# Design review: a minibinder for the propane 2-monooxygenase effector component

The starting design is a 76-residue minibinder built from strands and helices, and it has no reliably predicted position on its target, the effector component of propane 2-monooxygenase. All structures and binding effects here are computed rather than measured, so they may be mistaken.

Target sequence: MTSVGGLDSTYNFVGIVMARSAEGDAVADALRGKPGVEIIQQPAFWDIRAADKLEIDYDEVSEELGIDVDAYTIQHEMSTHYGRMVTTDDKLILFGDPIEAMNFLNGDT

Starting binder sequence: SNFTIVTEVFGVKIIHEYKPGFYEFYLEPLKPGRRLSEEELIKLNKLKLRVKRFINENPDKVTRERIEEIVREVLQ

## 1. L27Y

Binder L27 lies on the third strand, with no assignable partners in the starting design. With L27Y in place, the binder is predicted to underperform the start. It still lacks a dependable placement, so contacts cannot explain the decline.

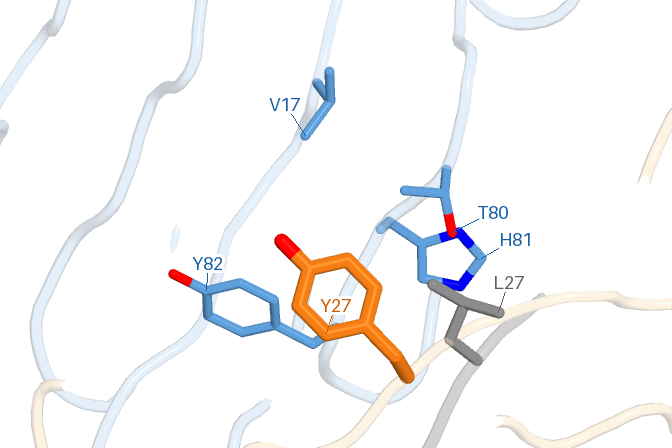
L27Y near target V17, T80, H81 and Y82, with the old side chain gray, the new one orange and target residues blue. The close-ups each come from a single predicted structure, whose polar contacts are dashed; the text follows the consensus of the predictions, so the two can differ.

## 2. E24Q

Binder E24, on the same strand, likewise has no assignable partners. The E24Q variant looks like a better binder than the start in the prediction, and becomes the best design so far.

The binder now settles into a defined position. Q24 hydrogen-bonds to target H81 and the backbone of M85, and rests against both residues and R84. Glutamine's amide can donate hydrogen bonds where a carboxylate only accepts them, which may be what this site needs.

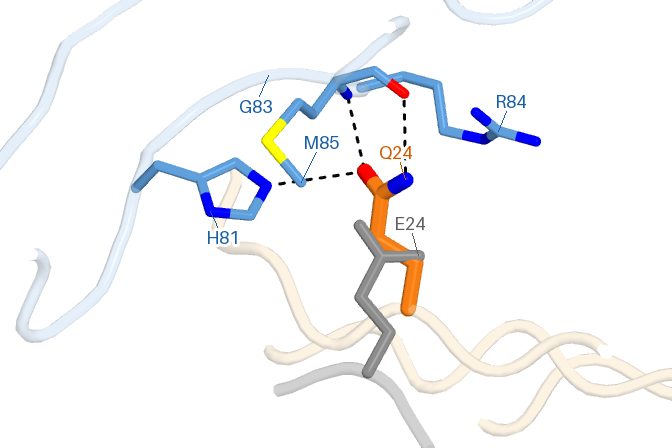
E24Q with target H81, G83, R84 and M85.

## 3. K48R

Binder K48, in the first helix, hydrogen-bonds to the backbone of target S79. The binder with K48R is a weaker predicted hit than the best design so far.

Arginine keeps that bond, but target H81 trades its hydrogen bond with binder Q24 for one with the F25 backbone. Binder R35 and E38 also lose contact with target R49 and P43, respectively. The bulkier charged group may nudge the interface out of alignment.

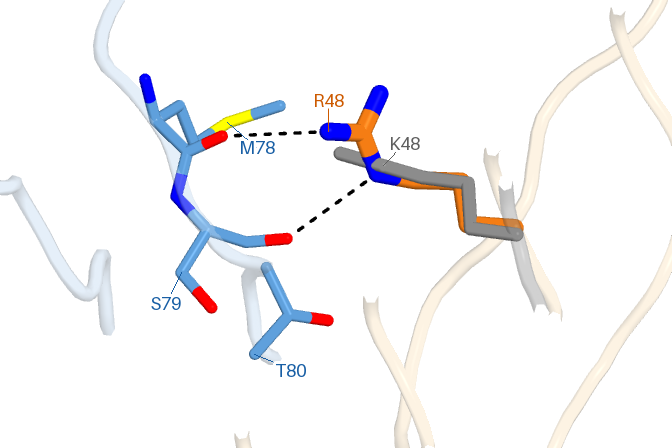
K48R with target M78, S79 and T80.

## 4. L36Y

Binder L36, in the loop before the first helix, only grazes target Y82. For the L36Y variant, predicted affinity declines sharply. The binder no longer has a clear placement, perhaps because the loop cannot accommodate an aromatic ring here.

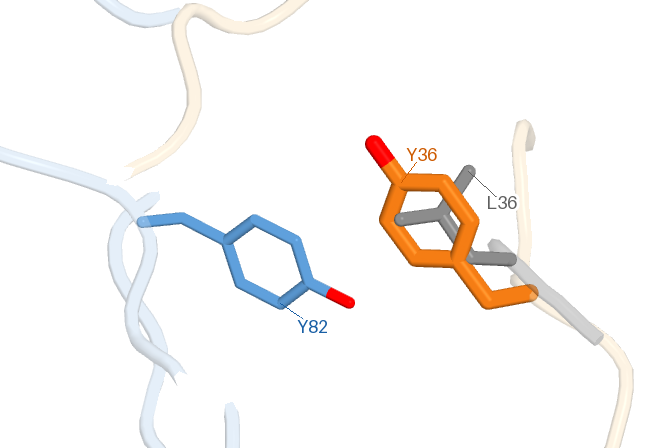
L36Y with target Y82.

## 5. Y26F

Binder Y26, on the third strand, lies against target H81, G83 and R84. Set against the best design so far, the Y26F variant is expected to bind more weakly.

Phenylalanine keeps the same neighbors, but target H81 again switches its hydrogen bond from binder Q24 to the F25 backbone. The tyrosine hydroxyl may indirectly help hold the local geometry.

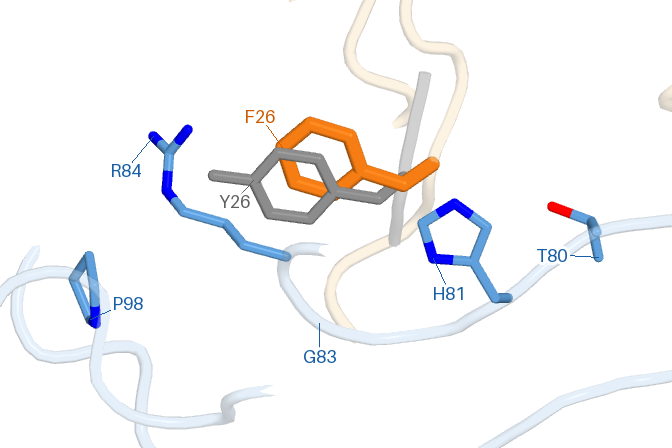
Y26F with target T80, H81, G83, R84 and P98.

## 6. Y26L

Y26L replaces the binder ring that covers target H81, G83 and R84 with a branched aliphatic group. With it in place, the modelled binder falls far short of the best design so far. Its position becomes uncertain, which did not happen with phenylalanine, suggesting that the flat ring matters more than the hydroxyl.

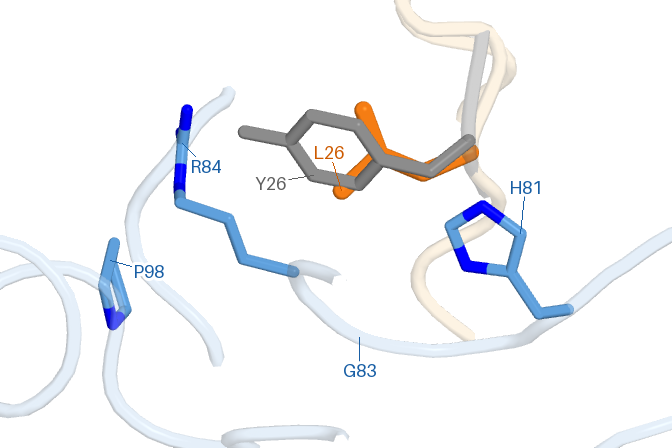
Y26L with target H81, G83, R84 and P98.

## 7. L27V

In the best design so far, binder L27 contacts target T80 and Y82 while its backbone hydrogen-bonds to those of H81 and G83. The L27V variant looks like a much worse binder in the prediction.

No dependable docking remains. Valine usually suits strands, but it may be too short to reach the surface that leucine covers.

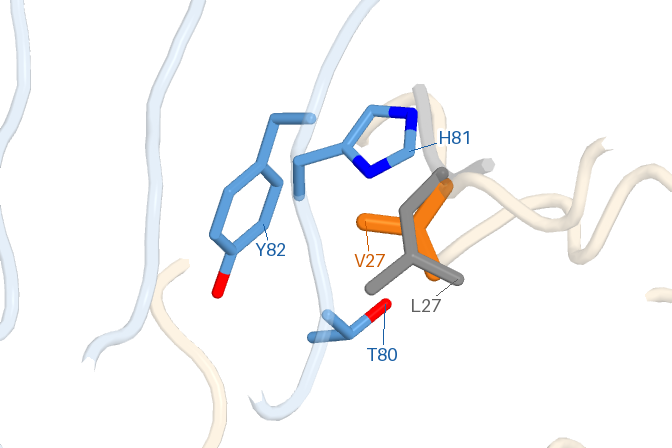
L27V with target T80, H81 and Y82.

## 8. L27S

L27S puts a small polar side chain where the binder's leucine meets target T80 and Y82. This binder is a weaker computed hit than the best design so far.

Its placement is again unresolved, plausibly through lost hydrophobic contact. The contacts do not explain why serine costs less than valine.

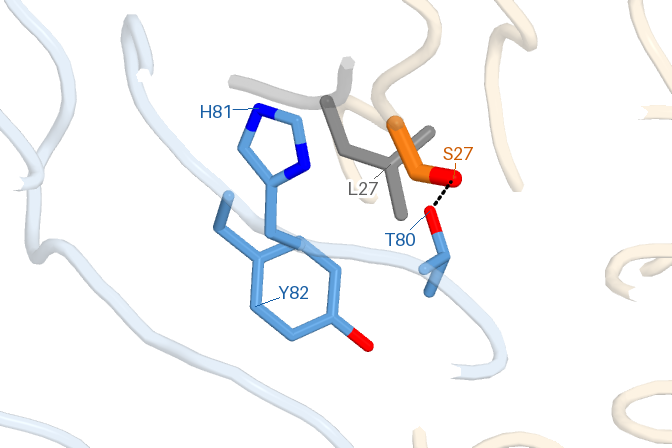
L27S with target T80, H81 and Y82.

## 9. F25Y

Binder F25, on the third strand, makes only glancing contact with target T80 and H81. For the F25Y variant, modelled affinity declines. Tyrosine meets the same residues just as lightly, so the interface offers no clear reason for the hydroxyl's cost.

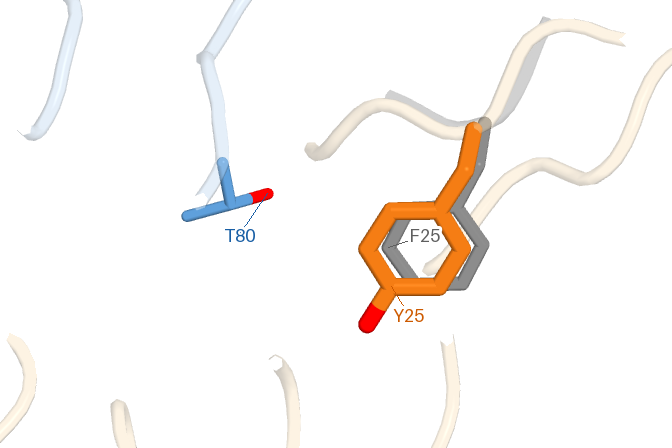
F25Y with target T80.

## 10. K48V

K48V removes the binder amine that reaches the backbone of target S79. Compared with the best design so far, the variant is predicted to bind far more weakly.

The binder loses its defined position. Valine's short, nonpolar side chain cannot make the hydrogen bond. Since arginine keeps the bond and still does worse, lysine's slender shape probably matters too.

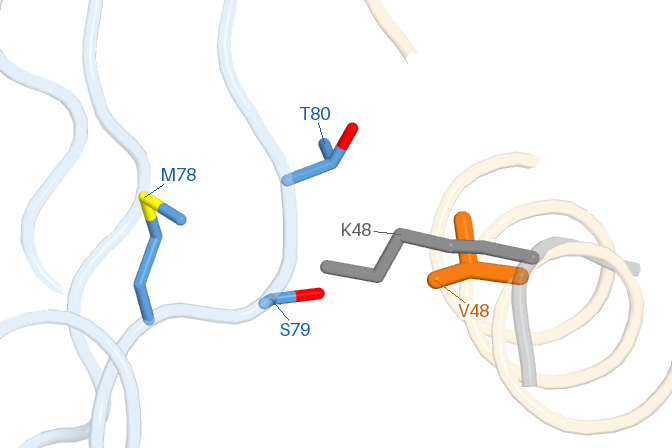
K48V laid onto the earlier design's pose, with target M78, S79 and T80.

## 11. F22E

Binder F22, early in the third strand, leans on target R84. With F22E in place, the binder is expected to underperform the best design so far.

Glutamate hardly reaches R84 despite their opposite charges, and binder Q24 loses its hold on target H81. An aromatic face seems to support this patch better than an added negative charge.

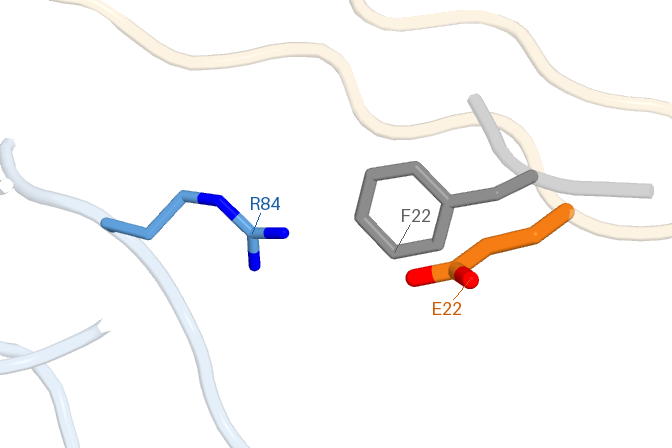
F22E with target R84.

## 12. R34Q

Binder R34, in the loop after the third strand, brushes target F13, R49 and Y82. The R34Q variant looks like a far better binder in the prediction, and the substitution is carried forward with E24Q.

Q34 settles against target F13 and its backbone hydrogen-bonds to R49, while binder R35 gives up its contact with R49. Removing a positive charge near the target's arginine may let the loop seat more closely.

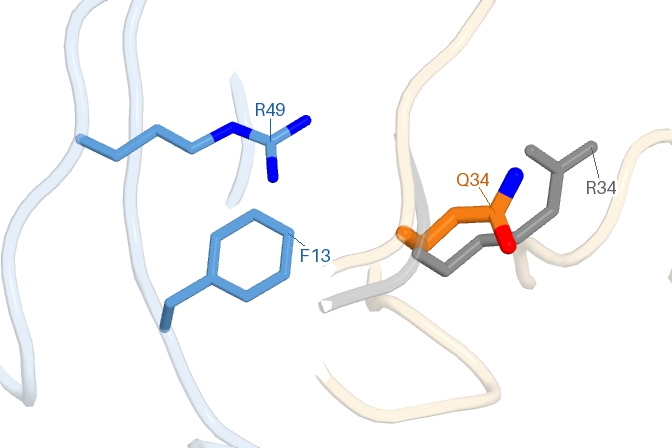
R34Q with target F13 and R49.

## 13. Q24S

Binder Q24 hydrogen-bonds to target H81 and the M85 backbone and also touches R84. The binder with Q24S is a weaker predicted hit than the best design so far.

Serine makes no lasting contact, probably because it is too short. Binder Y26 gains a hydrogen bond to target R84, but binder E17 and F22 lose their contacts with that arginine, and binder P32 leaves target S9.

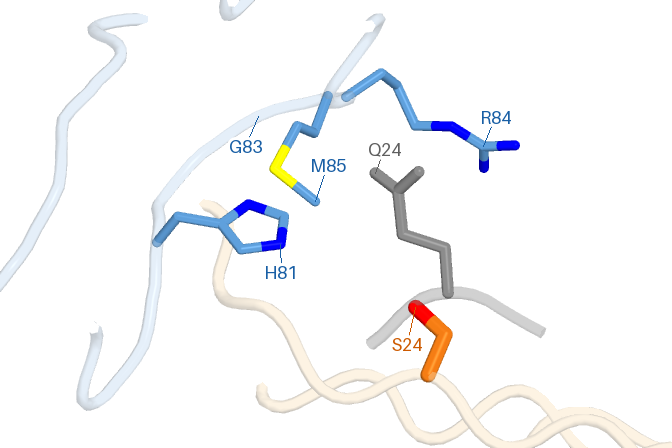
Q24S with target H81, G83, R84 and M85.

## 14. E28H

Binder E28, just past the third strand, has no consistent target partner. For the E28H variant, predicted affinity improves, and the substitution joins E24Q and R34Q.

H28 rests against target Y11. Binder P29 moves from target F13 onto N12, G83 and G96, while binder E17 and P32 lose contact with target R84 and S9, respectively. Contact between the histidine and tyrosine rings may draw the loop into a better fit.

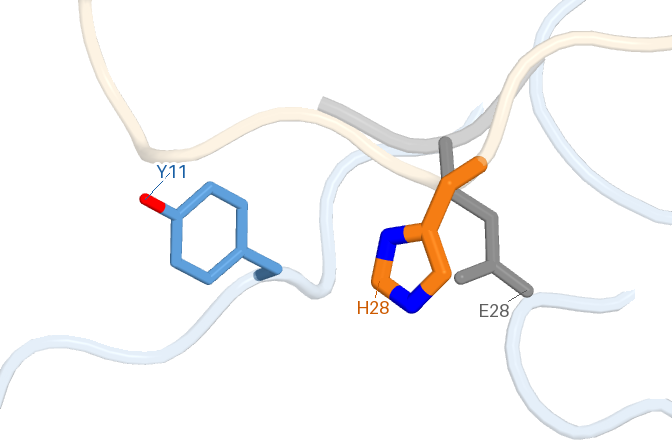
E28H with target Y11.

## 15. Q24W

Q24W places a large indole where the binder's glutamine bridges target H81 and M85. Against the best design so far, the variant is computed to bind more weakly.

Tryptophan finds no stable partner and the binder shifts. Its I15 meets target L7, and its F25 and L27 meet target T80, but its Y26 and P29 leave target G83, and P29 also leaves N12. Together with glutamate and serine, this suggests that the site favors an amide of glutamine's length.

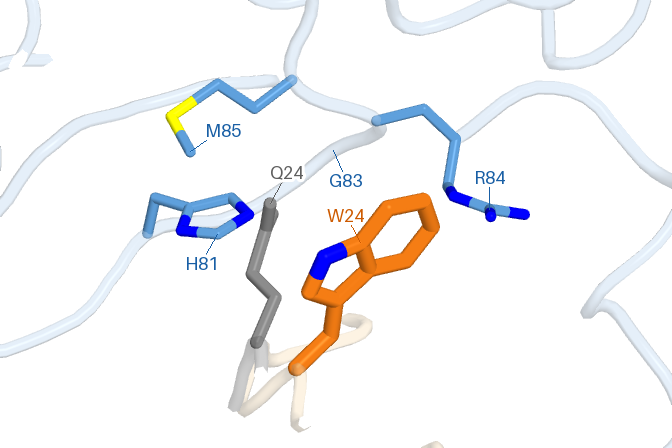
Q24W with target H81, G83, R84 and M85.

## 16. N45L

Binder N45, in the first helix, sits against target S79. With N45L in place, the binder is predicted to roughly match the best design so far, and the substitution is not kept.

Leucine preserves the S79 contact, binder E17 regains target R84, and the backbone of binder P32 bonds to target R49. These additions bring no clear benefit, and position 45 may depend more on size than on polarity.

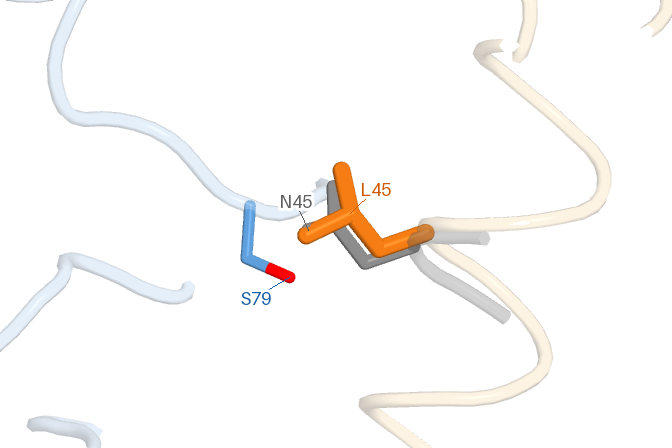
N45L with target S79.

## 17. L36V

Binder L36 now hydrogen-bonds through its backbone to target Q42. As modelled, the L36V variant looks like a much worse binder than the best design so far.

Valine loses that bond and only skims target R49 and Y82. Binder P29 slips from target N12, G83 and G96 back to F13. Branching close to the backbone may reshape the whole loop.

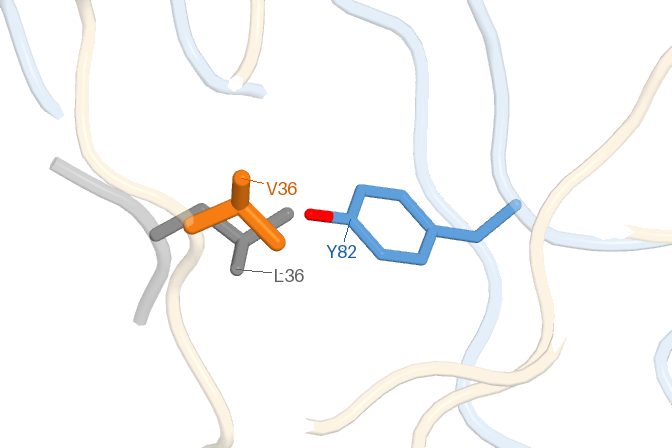
L36V with target Y82.

## 18. L36P

L36P constrains the binder backbone where it bonds to target Q42. This binder is a far weaker predicted hit than the best design so far.

Proline contacts target Y82, and binder R35 gains a salt bridge to target D47. However, the Q42 bond disappears, binder P29 leaves target G83 and G96, and binder L30 loses its backbone pairing with target N12. Proline is rigid and lacks a backbone NH, but tyrosine and valine also fare badly, so the loop probably relies on leucine's shape as well.

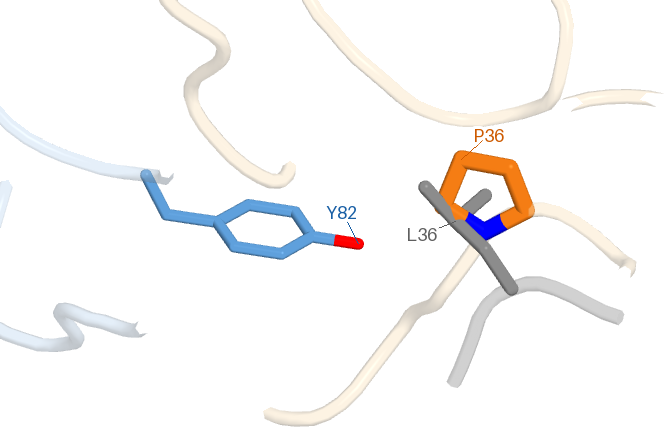
L36P with target Y82.

## 19. L27W

Binder L27 pairs with the backbones of target H81 and G83 and lies against Y82. For the L27W variant, computed affinity declines steeply.

Tryptophan keeps these contacts and adds a hydrogen bond to target T80. Along the loop, however, binder L30, K31 and L36 lose their links to target N12, Y11 and Q42, respectively. The large ring may displace the loop. With both smaller and larger residues doing worse, leucine seems the closest fit.

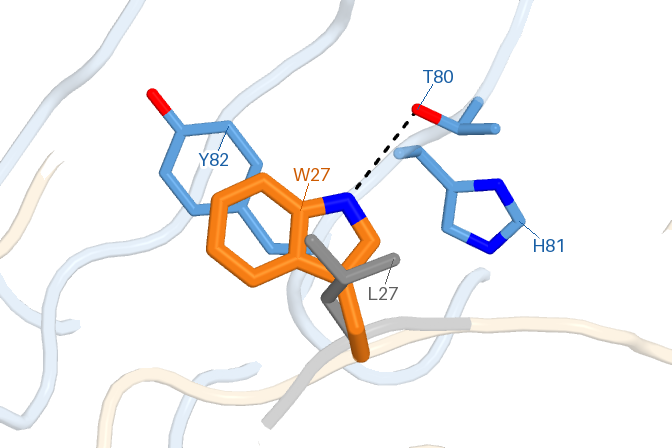
L27W with target T80, H81 and Y82.

## The resulting design

The best design overall is variant 14, which carries E24Q, E28H and R34Q. It is predicted to bind far better than the start, with a confidently modelled interface.

Final binder sequence: SNFTIVTEVFGVKIIHEYKPGFYQFYLHPLKPGQRLSEEELIKLNKLKLRVKRFINENPDKVTRERIEEIVREVLQ

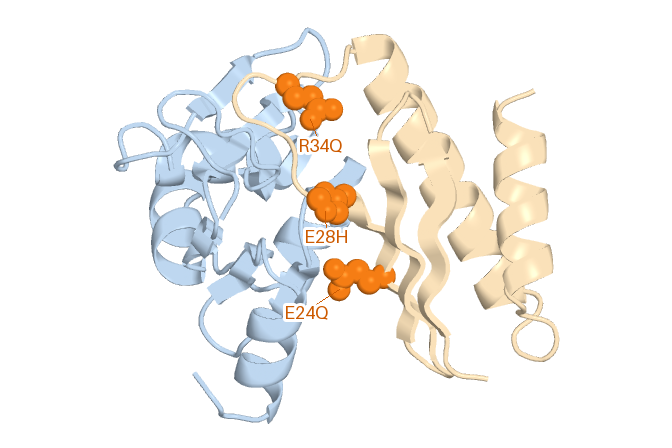
The whole final complex, with the target pale blue, the binder pale orange and side chains that differ from the start as orange spheres.

## What this target wants

The predictions favor a binder strand running along target H81 to M85, held by backbone hydrogen bonds at binder position 27. On that strand they prefer an aromatic ring at 22, glutamine at 24, phenylalanine at 25, tyrosine at 26 and leucine at 27. From the second strand, binder E17 forms a salt bridge with target R84 in the final model.

The following binder loop covers target Y11 to F13, using H28, P29, K31, P32 and the L30 backbone. Here the predictions favor histidine over glutamate at 28, neutral glutamine over arginine at 34 near target R49, and leucine at 36, whose backbone bonds to target Q42. Binder R35 adds a salt bridge to target E38.

The binder's first helix covers target F45 with E38, L41 and I42, none of which was varied. Beside target S79, lysine is preferred at binder position 48, while 45 accepts asparagine or leucine.

The predictions argue against resizing binder positions 24 and 27, removing the ring at 26, and replacing L36 or K48. They also caution against judging a substitution by its own new contacts: L27W and L36P each gain one, yet the loop loses contacts elsewhere and predicted binding falls sharply.